The target is a CinA family protein from Adhaeribacter.

Target sequence: MNTSDITRIVRKLQTSKLTVAFAESATAGMLASEIVKAKGTGTTFLGSIVTYNESVKQTLLGVKKKTLELYTAESQQVTNEMVMGLHKLLNADFSIAVTGLAETGASETDNKPVGTVFFSMFYKDKIEEFREVFEGTSENVRKQATEFIFTKMEEIYDRHF

Starting binder sequence: RDRDRDRDRDDDEDRDRRRYRRYLRQLKWAFNDILEALERFDRYQKKNGGDDPELLELMLIALGYMLVKFLSLAAVLREMLRRRRRRRR

A model of the two together, with the target as the first chain:
């Protein structure tokens, strides 16, 4: 994991007095574990909510049961609802949600293979959506998704500052 | 002749091509996701004997997001066309 990228974005958030929060599924707490490696997280990082099971997505983040039925848990639509629920709950400046298929046994298809990860990044009343297919083991997929989040968060920051 | 300008133009074309390919891939993925959701919606209606206003609303929202993605691709294509027209002058 590239700590210098994390340190750079955390320092930017600190300088601008901005906060960040996560809603995790497949990353299973890795976003929280990685961001606290950077100095300055005490004033910038609010926390992470790990909604691994579908029922926890509904209970904690208000994801609609019918959205889960229509699109599956690993979808842009569910990830968008996760990020909005996270924002309502924690009111961070950056709210970031992630779902995905780190291993077999879920909703994979030819169009949505193992390694597919969906991202929703909310800042200033706008969601930015991302979808990627990462290669490797389940751990490699989670690491790449984590790196992607910090890279994209900095790109969003640089566009506004 | 300005060689720095020619190199910057080649880099811009490569960046445009990569951006177009990314948008096209994302559009294809989103379109197929919506097709799968429509099939699930159709099966749900047959199984439950009617429409469900909440499911209909969710499908309309998804179709609206697809429209935005098509407009984004169109913007990329217009920018690429504008640059090619300028080069020929």
């Amino acid at each position: 994991m590239n700590t210098s990228d994390i340190t750079r974005i955390v320092r930017k958030l600190q300088t601008s007095k901005l906060t960040v929060a996560f809603a995790e599924s497949a990353t299973a707490g890795m976003l929280a574990s990685e961001i606290v490696k950077a100095k300055g997280t005490g004033t910038t990082f609010l926390g992470s909510i790990v909604t691994y099971n579908e029922s926890v997505k509904q209970t904690l983040l208000g994801v609609k049961k019918k959205t889960l039925e229509l699109y599956t848990a690993e979808s842009q639509q569910v990830t968008n609802e996760m990020v909005m629920g996270l924002h309502k709950l924690l009111n961070a400046d950056f709210s970031i949600a992630v779902t995905g298929l780190a291993e077999t046994g879920a909703s994979e298809t030819d169009n949505k293979p193992v390694g597919t990860v969906f991202f929703s990044m909310f800042y200033k009343d706008k969601i930015e959506e991302f979808r990627e297919v990462f290669e490797g083991t389940s751990e490699n997929v989670r690491k790449q998704a984590t790196e992607f989040i910090f890279t994209k968060m900095e790109e969003i920051y640089d566009r506004h500052f | 002749r300005d060689r720095d300008r020619d190199r910057d133009r080649d880099d811009d074309e490569d960046r445009d091509r990569r951006r177009y390919r990314r948008y096209l891939r994302q559009l294809k993925w989103a379109f197929n996701d919506i097709l799968e959701a429509l099939e699930r919606f159709d099966r749900y209606q047959k199984k439950n004997g009617g429409d469900d206003p909440e499911l209909l609303e969710l499908m309309l929202i998804a179709l609206g997001y697809m429209l935005v993605k098509f407009l984004s691709l169109a913007a990329v294509l217009r920018e690429m066309l504008r640059r090619r027209r300028r080069r020929r002058r």

All structures and outcomes here are computed rather than measured, with each effect judged by comparing predicted interfaces.

## Trial 1: positions 25, 33 and 52

The binder receives three replacements: Arg25 to Trp, Asp33 to Asn and Asp52 to Asn. Arg25 has no lasting contact, Asp33 hydrogen-bonds to target Asn111 and forms a salt bridge with target Arg131, and Asp52, in a loop, pairs with target Lys66.

The triple replacement compromises predicted affinity, and the starting design remains the template. No reliable pose emerges. Neutralizing two salt-bridging aspartates is a plausible cause, though Trp25 may contribute.

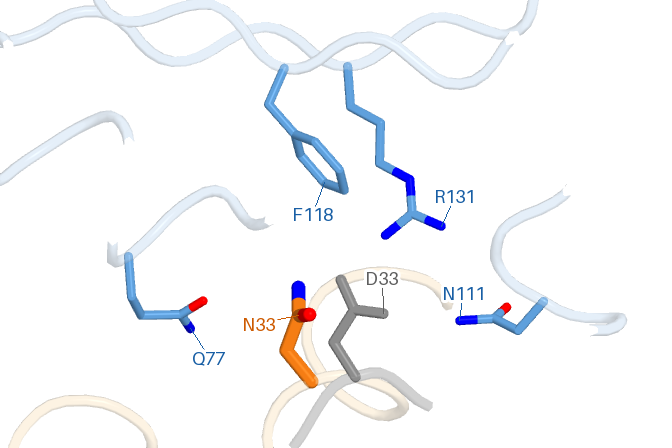
Asp33 to Asn, overlaid on the template's pose near target Asn111 and Arg131, with the old side chain gray, the new one orange and target residues blue. The close-ups each come from a single predicted structure, whose polar contacts are dashed; a bond that most other predictions lack is treated as absent in the text.

## Trial 2: positions 55 and 66

In the binder's second helix, Leu55 goes to Phe and Met66 to Asp. Leu55 rests against target Lys66, while Met66 has no consistent partner.

The pair likely favors complex formation and enters the template. Phe55 reaches target Leu70 as well as Lys66, and Asp66 hydrogen-bonds to target Tyr71 and Gln77. Binder Arg40 gains target Thr72, while binder Gln26, Trp29 and Asp52 each lose a contact. Broader nonpolar coverage and the new hydrogen bonds could both help.

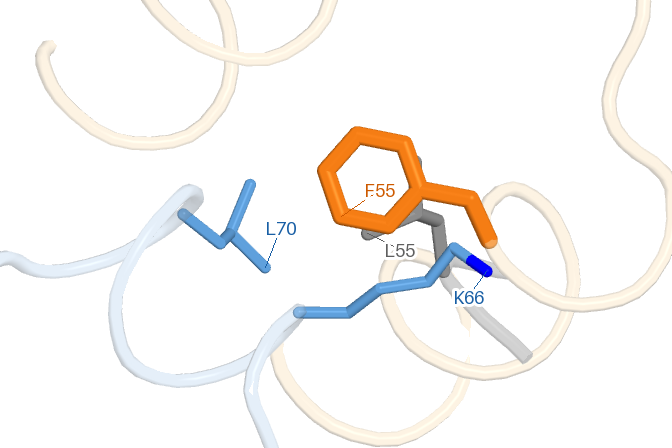
Leu55 to Phe, with target Lys66 and Leu70.

## Trial 3: position 40

Arg40 to Tyr alters a residue in the binder's first helix that lies against target Leu70 and Thr72.

For predicted binding, this replacement is strongly detrimental, and it is dropped. The binder cannot be placed with confidence. A rigid ring may fit poorly where arginine offers a flexible stem and a polar tip.

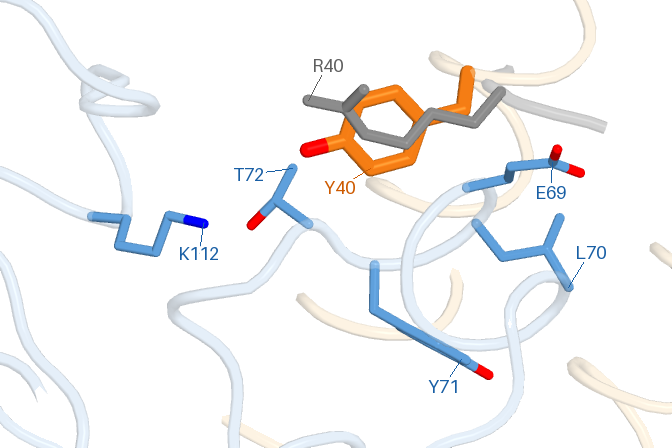
Arg40 to Tyr, with target Glu69, Leu70, Tyr71 and Thr72.

## Trial 4: positions 55, 66 and 69

The binder's second helix takes Phe55 to Met, Asp66 to Glu and Lys69 to Tyr. Phe55 covers target Lys66 and Leu70, Asp66 bonds to target Tyr71 and Gln77, and Lys69 forms a salt bridge with target Glu129.

What these replacements do is sharply reduce predicted binding, so the template stands. The pose is uncertain. Removing a ring, lengthening a hydrogen-bonding acid and erasing a charge pair could each be responsible.

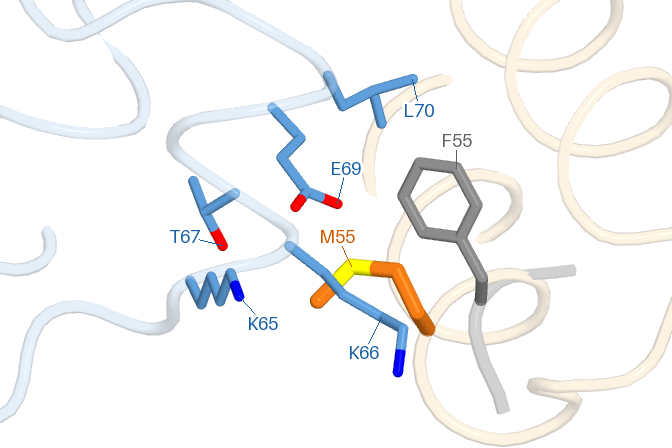
Phe55 to Met, overlaid on the template's pose near target Lys66, Glu69 and Leu70.

## Trial 5: position 40

Binder Arg40 to Leu puts a branched, nonpolar residue in place of the arginine touching target Leu70 and Thr72.

The prediction marks this replacement as strongly affinity-reducing, and it is discarded. Again there is no dependable pose. Together with the tyrosine result, this suggests that hydrophobicity is not enough here, and that arginine's reach or polar end matters.

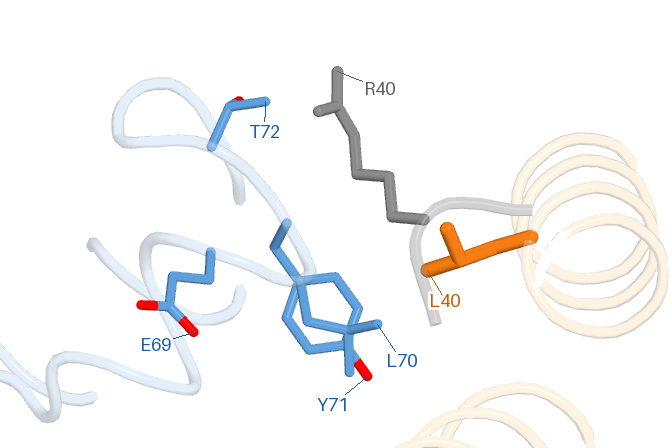
Arg40 to Leu, with target Glu69, Leu70, Tyr71 and Thr72.

## Trial 6: positions 29 and 63

The binder replacements are Trp29 to Arg and Leu63 to Ile. Trp29 lies against Arg131 on a target strand, and Leu63 only grazes target Tyr71.

Predicted binding moves steeply downward, and neither is kept. No trustworthy pose is found. Arg29 would bring a positive charge beside target Arg131, which may repel it, although isoleucine's branching could also disturb the binder's second helix.

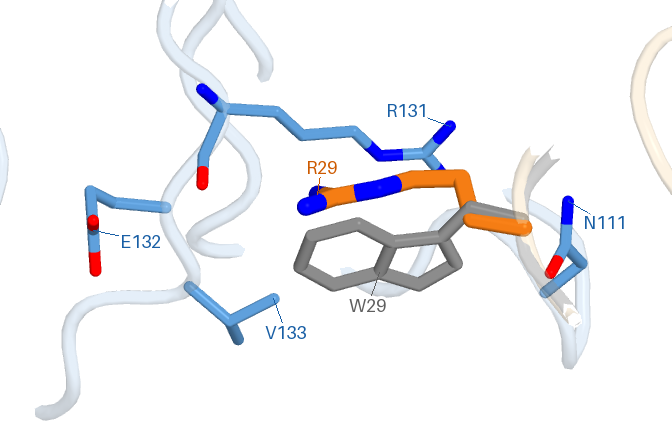
Trp29 to Arg, overlaid on the template's pose near target Arg131 and Val133.

## Trial 7: position 58

Leu58 to His changes a residue in the binder's second helix that leans on target Lys66.

The replacement greatly boosts predicted affinity and joins the template. His58 touches target Lys64, Lys66 and Thr67, and hydrogen-bonds to both the side chain and backbone of Thr67. Its ring probably suits this partly polar patch because it preserves close contact while adding hydrogen bonds that a leucine side chain cannot make.

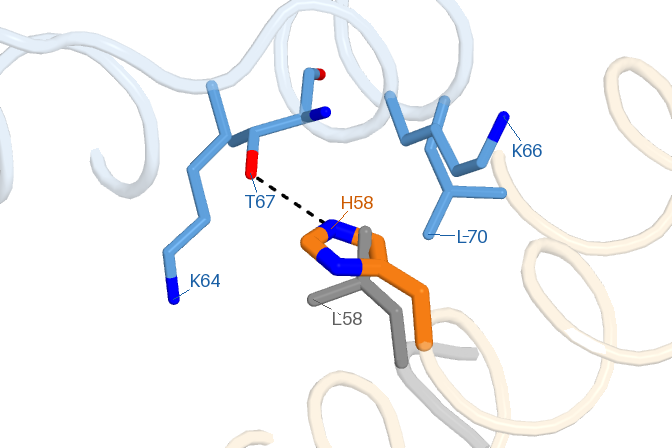
Leu58 to His, with target Lys64, Lys66 and Thr67.

## Trial 8: position 62

Ala62 to Met lengthens a small residue in the binder's second helix that touches target Tyr71.

This likely favors complex formation, and Met62 is carried forward. It spans target Leu70, Tyr71 and Gln77, apparently filling space that alanine leaves open. Binder His58 loses some contact with target Thr67 but keeps its hydrogen bonds, and binder Arg40 no longer sits near the like charge of target Lys112.

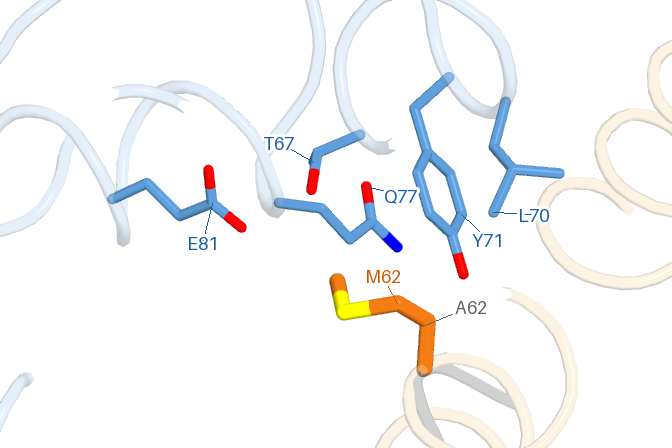
Ala62 to Met, with target Leu70, Tyr71 and Gln77.

## Trial 9: positions 40, 44 and 55

This trial combines binder Arg40 to Lys, Tyr44 to Met and Phe55 to Tyr. Arg40 contacts target Leu70 and Thr72, Tyr44 meets target Glu69, and Phe55 covers target Lys66, Glu69 and Leu70.

For modelled binding, the combination is highly detrimental and is set aside. Lys40 keeps target Leu70 and bonds to the Glu69 backbone but loses Thr72. Met44 still meets target Glu69, Tyr55 retains only target Lys66, and binder Met62 leaves target Leu70. Thinner coverage of that leucine may explain the drop.

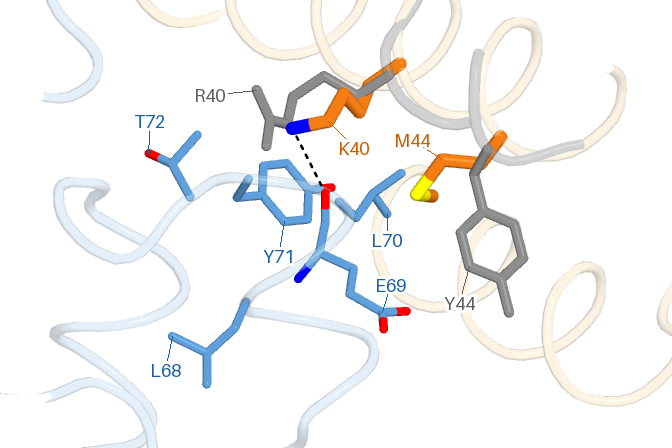
Arg40 to Lys and Tyr44 to Met, with target Glu69, Leu70 and Thr72.

## Trial 10: positions 36, 54 and 58

Three binder side chains shrink: Glu36 to Asp, Glu54 to Asp and His58 to Asn. Glu36 hydrogen-bonds to target Thr109, Glu54 brushes target Lys66, and His58 touches target Lys64 and Lys66 while bonding to Thr67.

Their expected effect is to reduce binding, and the template is unchanged. Asp36 only skims target Thr109 and Asn111, Asp54 has no stable contact, and Asn58 keeps only target Lys66. Neighboring contacts rearrange, with binder Phe55 losing target Leu70. The shorter side chains probably fall short of their hydrogen-bond partners.

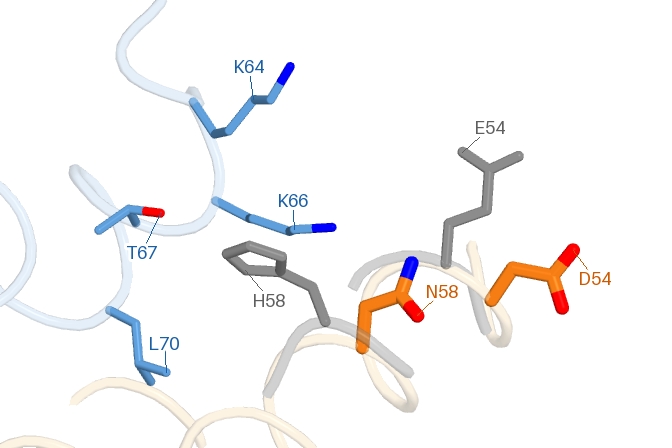
His58 to Asn and Glu54 to Asp, with target Lys64, Lys66 and Thr67.

## Trial 11: positions 37, 40 and 62

The binder takes Ala37 to Lys, Arg40 to Lys and Met62 to Arg. Ala37 touches target Tyr71, Arg40 meets target Leu70 and Thr72, and Met62 spans target Leu70, Tyr71 and Gln77.

The set is computed to be strongly affinity-reducing and is not retained. Its placement is unresolved. Burying new charges against target Leu70 and Tyr71 would probably be costly, though Lys40 may share the blame.

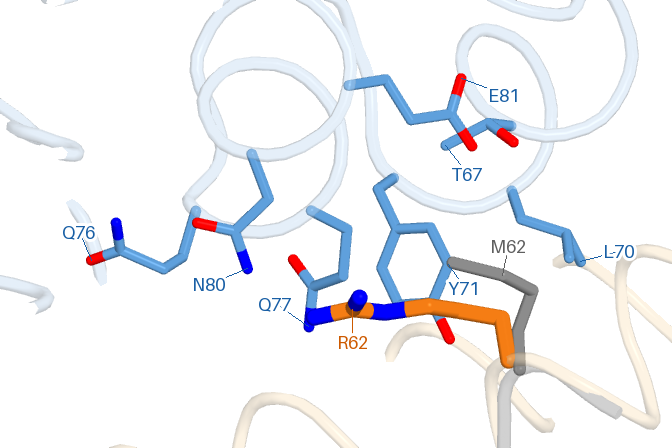
Met62 to Arg, overlaid on the template's pose near target Leu70, Tyr71 and Gln77.

## Trial 12: positions 22, 36 and 54

Here the binder has Arg22 to Asp, Glu36 to Gln and Glu54 to Gln. Arg22 makes no regular contact, Glu36 bonds to target Thr109, and Glu54 lightly touches target Lys66.

Predicted binding shows no clear movement, so the template stays. Asp22 remains unengaged, Gln54 still grazes target Lys66, and Gln36 switches to target Tyr71, bonding to its backbone. Binder Asp33 trades its salt bridge for a hydrogen bond to target Gln77, while binder His58 and Met62 each lose a contact. Gains and losses may roughly cancel.

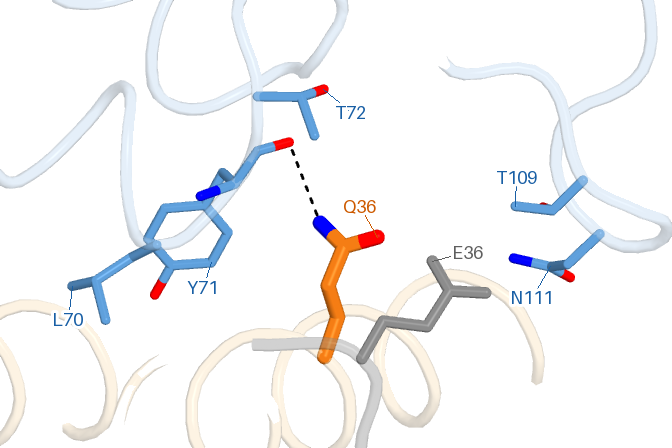
Glu36 to Gln, with target Tyr71 and Thr109.

## Trial 13: position 22

Arg22 to Lys preserves the charge of a residue in the binder's first helix that has no persistent target contact.

The replacement essentially spares predicted affinity and is not adopted. Lys22 is equally unengaged, which probably explains the indifference. Binder His58 loses target Lys64 without evident cost.

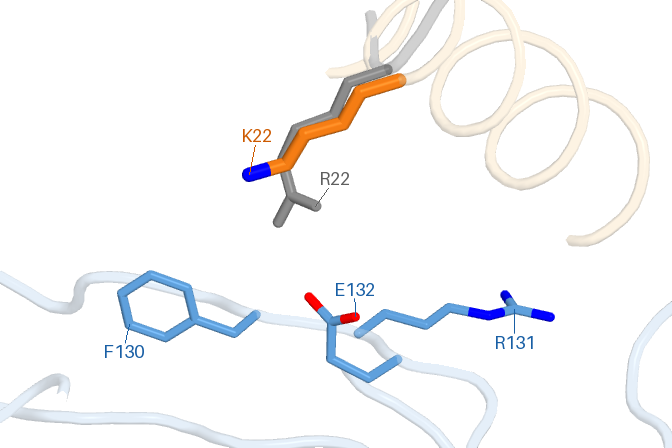
Arg22 to Lys, with target Phe130, Arg131 and Glu132.

## Trial 14: positions 26, 37 and 59

The binder replacements are Gln26 to Met, Ala37 to Met and Met59 to Phe. Gln26 has no steady partner in this template, Ala37 touches target Tyr71, and Met59 rests on target Leu70.

Together they likely favor complex formation, and all three enter the template. Met37 reaches target Leu70 as well as Tyr71, Phe59 stays on Leu70, and Met26 remains unengaged. Fuller enclosure of that nonpolar patch may outweigh the hydrogen bonds lost from binder Asn32 to target Asn111 and from binder His58 to the target Thr67 backbone. No single replacement can be credited.

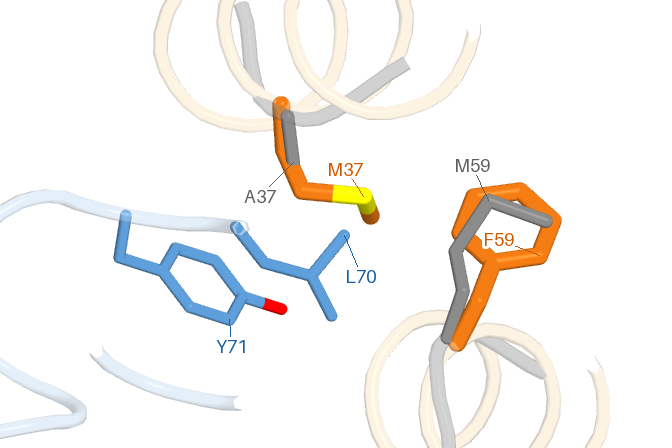
Ala37 to Met and Met59 to Phe, with target Leu70 and Tyr71.

## Trial 15: positions 33, 40 and 54

This trial makes binder Asp33 to Glu, Arg40 to Glu and Glu54 to Ser. Asp33 engages target Asn111 and Arg131, Arg40 touches target Leu70 and Thr72, and Glu54 now forms a salt bridge with target Lys66.

For predicted binding, the trio is detrimental, and the template holds. Glu33 keeps its salt bridge but loses target Asn111, which binder Asn32 bonds to instead. Glu40 retains only target Leu70, and Ser54 scarcely reaches target Lys66. The pose survives without a positive charge at 40, but the lost contacts probably add up.

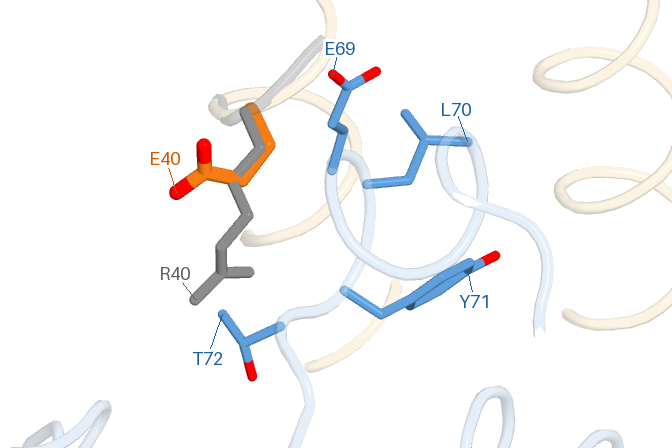
Arg40 to Glu, with target Glu69, Leu70 and Thr72.

## Trial 16: positions 33, 63 and 66

The binder receives Asp33 to Asn, Leu63 to Arg and Asp66 to Gln. Asp33 engages target Asn111 and Arg131, Leu63 skims target Tyr71, and Asp66 bonds to target Tyr71 and Gln77.

What this does is greatly reduce modelled binding, and nothing is carried forward. No convincing pose results. Losing two interface carboxylates could be responsible, as could placing arginine beside the nonpolar patch.

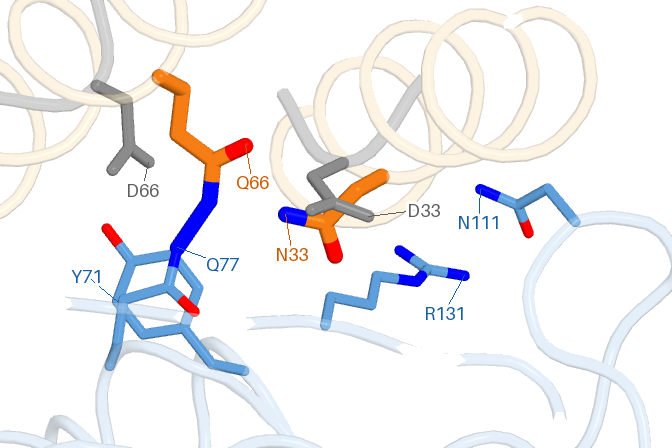
Asp66 to Gln and Asp33 to Asn, with target Tyr71, Gln77, Asn111 and Arg131.

## Trial 17: positions 29 and 69

Binder Trp29 goes to Asp and Lys69 to Asn. Trp29 lies against target Arg131, and Lys69 pairs with target Glu129.

The prediction classes the pair as affinity-reducing, leaving the template in place. Asp29 keeps contact with target Arg131 and adds a salt bridge, but Asn69 finds no partner. The hydrogen bond to target Asn111 passes from binder Asp33 to Asn32. The new charge pair apparently does not make up for losing the tryptophan ring and the Lys69 salt bridge.

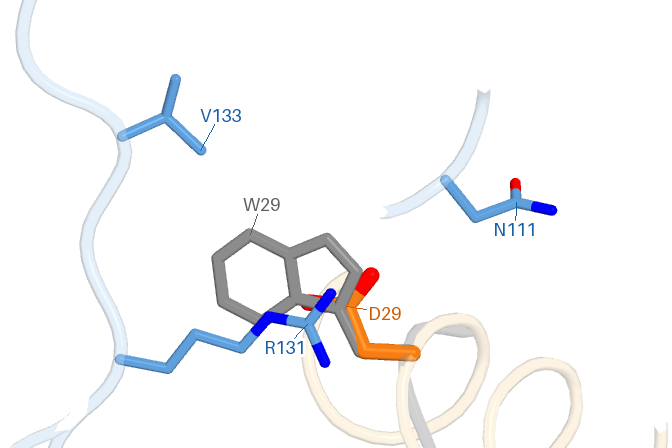
Trp29 to Asp, with target Asn111, Arg131 and Val133.

## What the predictions favor

The best design is the template from trial 14, which has a confident predicted interface and ranks far above the start. It carries Met26, Met37, Phe55, His58, Phe59, Met62 and Asp66.

Final binder sequence: RDRDRDRDRDDDEDRDRRRYRRYLRMLKWAFNDILEMLERFDRYQKKNGGDDPEFLEHFLIMLGYDLVKFLSLAAVLREMLRRRRRRRR

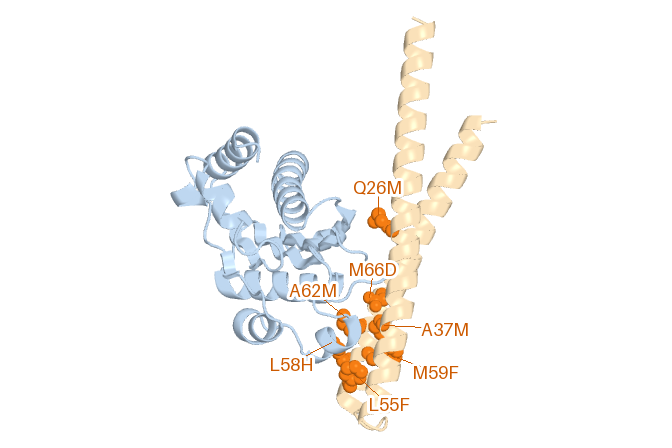
The final complex, with the target pale blue, the binder pale orange and side chains that differ from the start as orange spheres.

The predictions favor enclosing target Leu70 and Tyr71 with large nonpolar side chains, here binder Met37, Phe41, Phe55, Phe59 and Met62. The clearest individual evidence supports methionine at 62, histidine at 58 to hydrogen-bond with target Thr67, and arginine at 40 along target Leu70 and Thr72.

Around this patch, the favored design matches polar partners: binder Asp66 with target Tyr71 and Gln77, binder Asp33 with target Asn111 and Arg131, and binder Lys69 with target Glu129. Binder Trp29 also covers target Arg131. These preferences are less certain because they come from combined replacements. Position 22 appears tolerant.

The predictions argue against tyrosine or leucine at binder position 40. More tentatively, they disfavor positive charges at 29, 37, 62 and 63, neutralizing Asp33 or Asp66, and shortening the side chains at 36 and 58.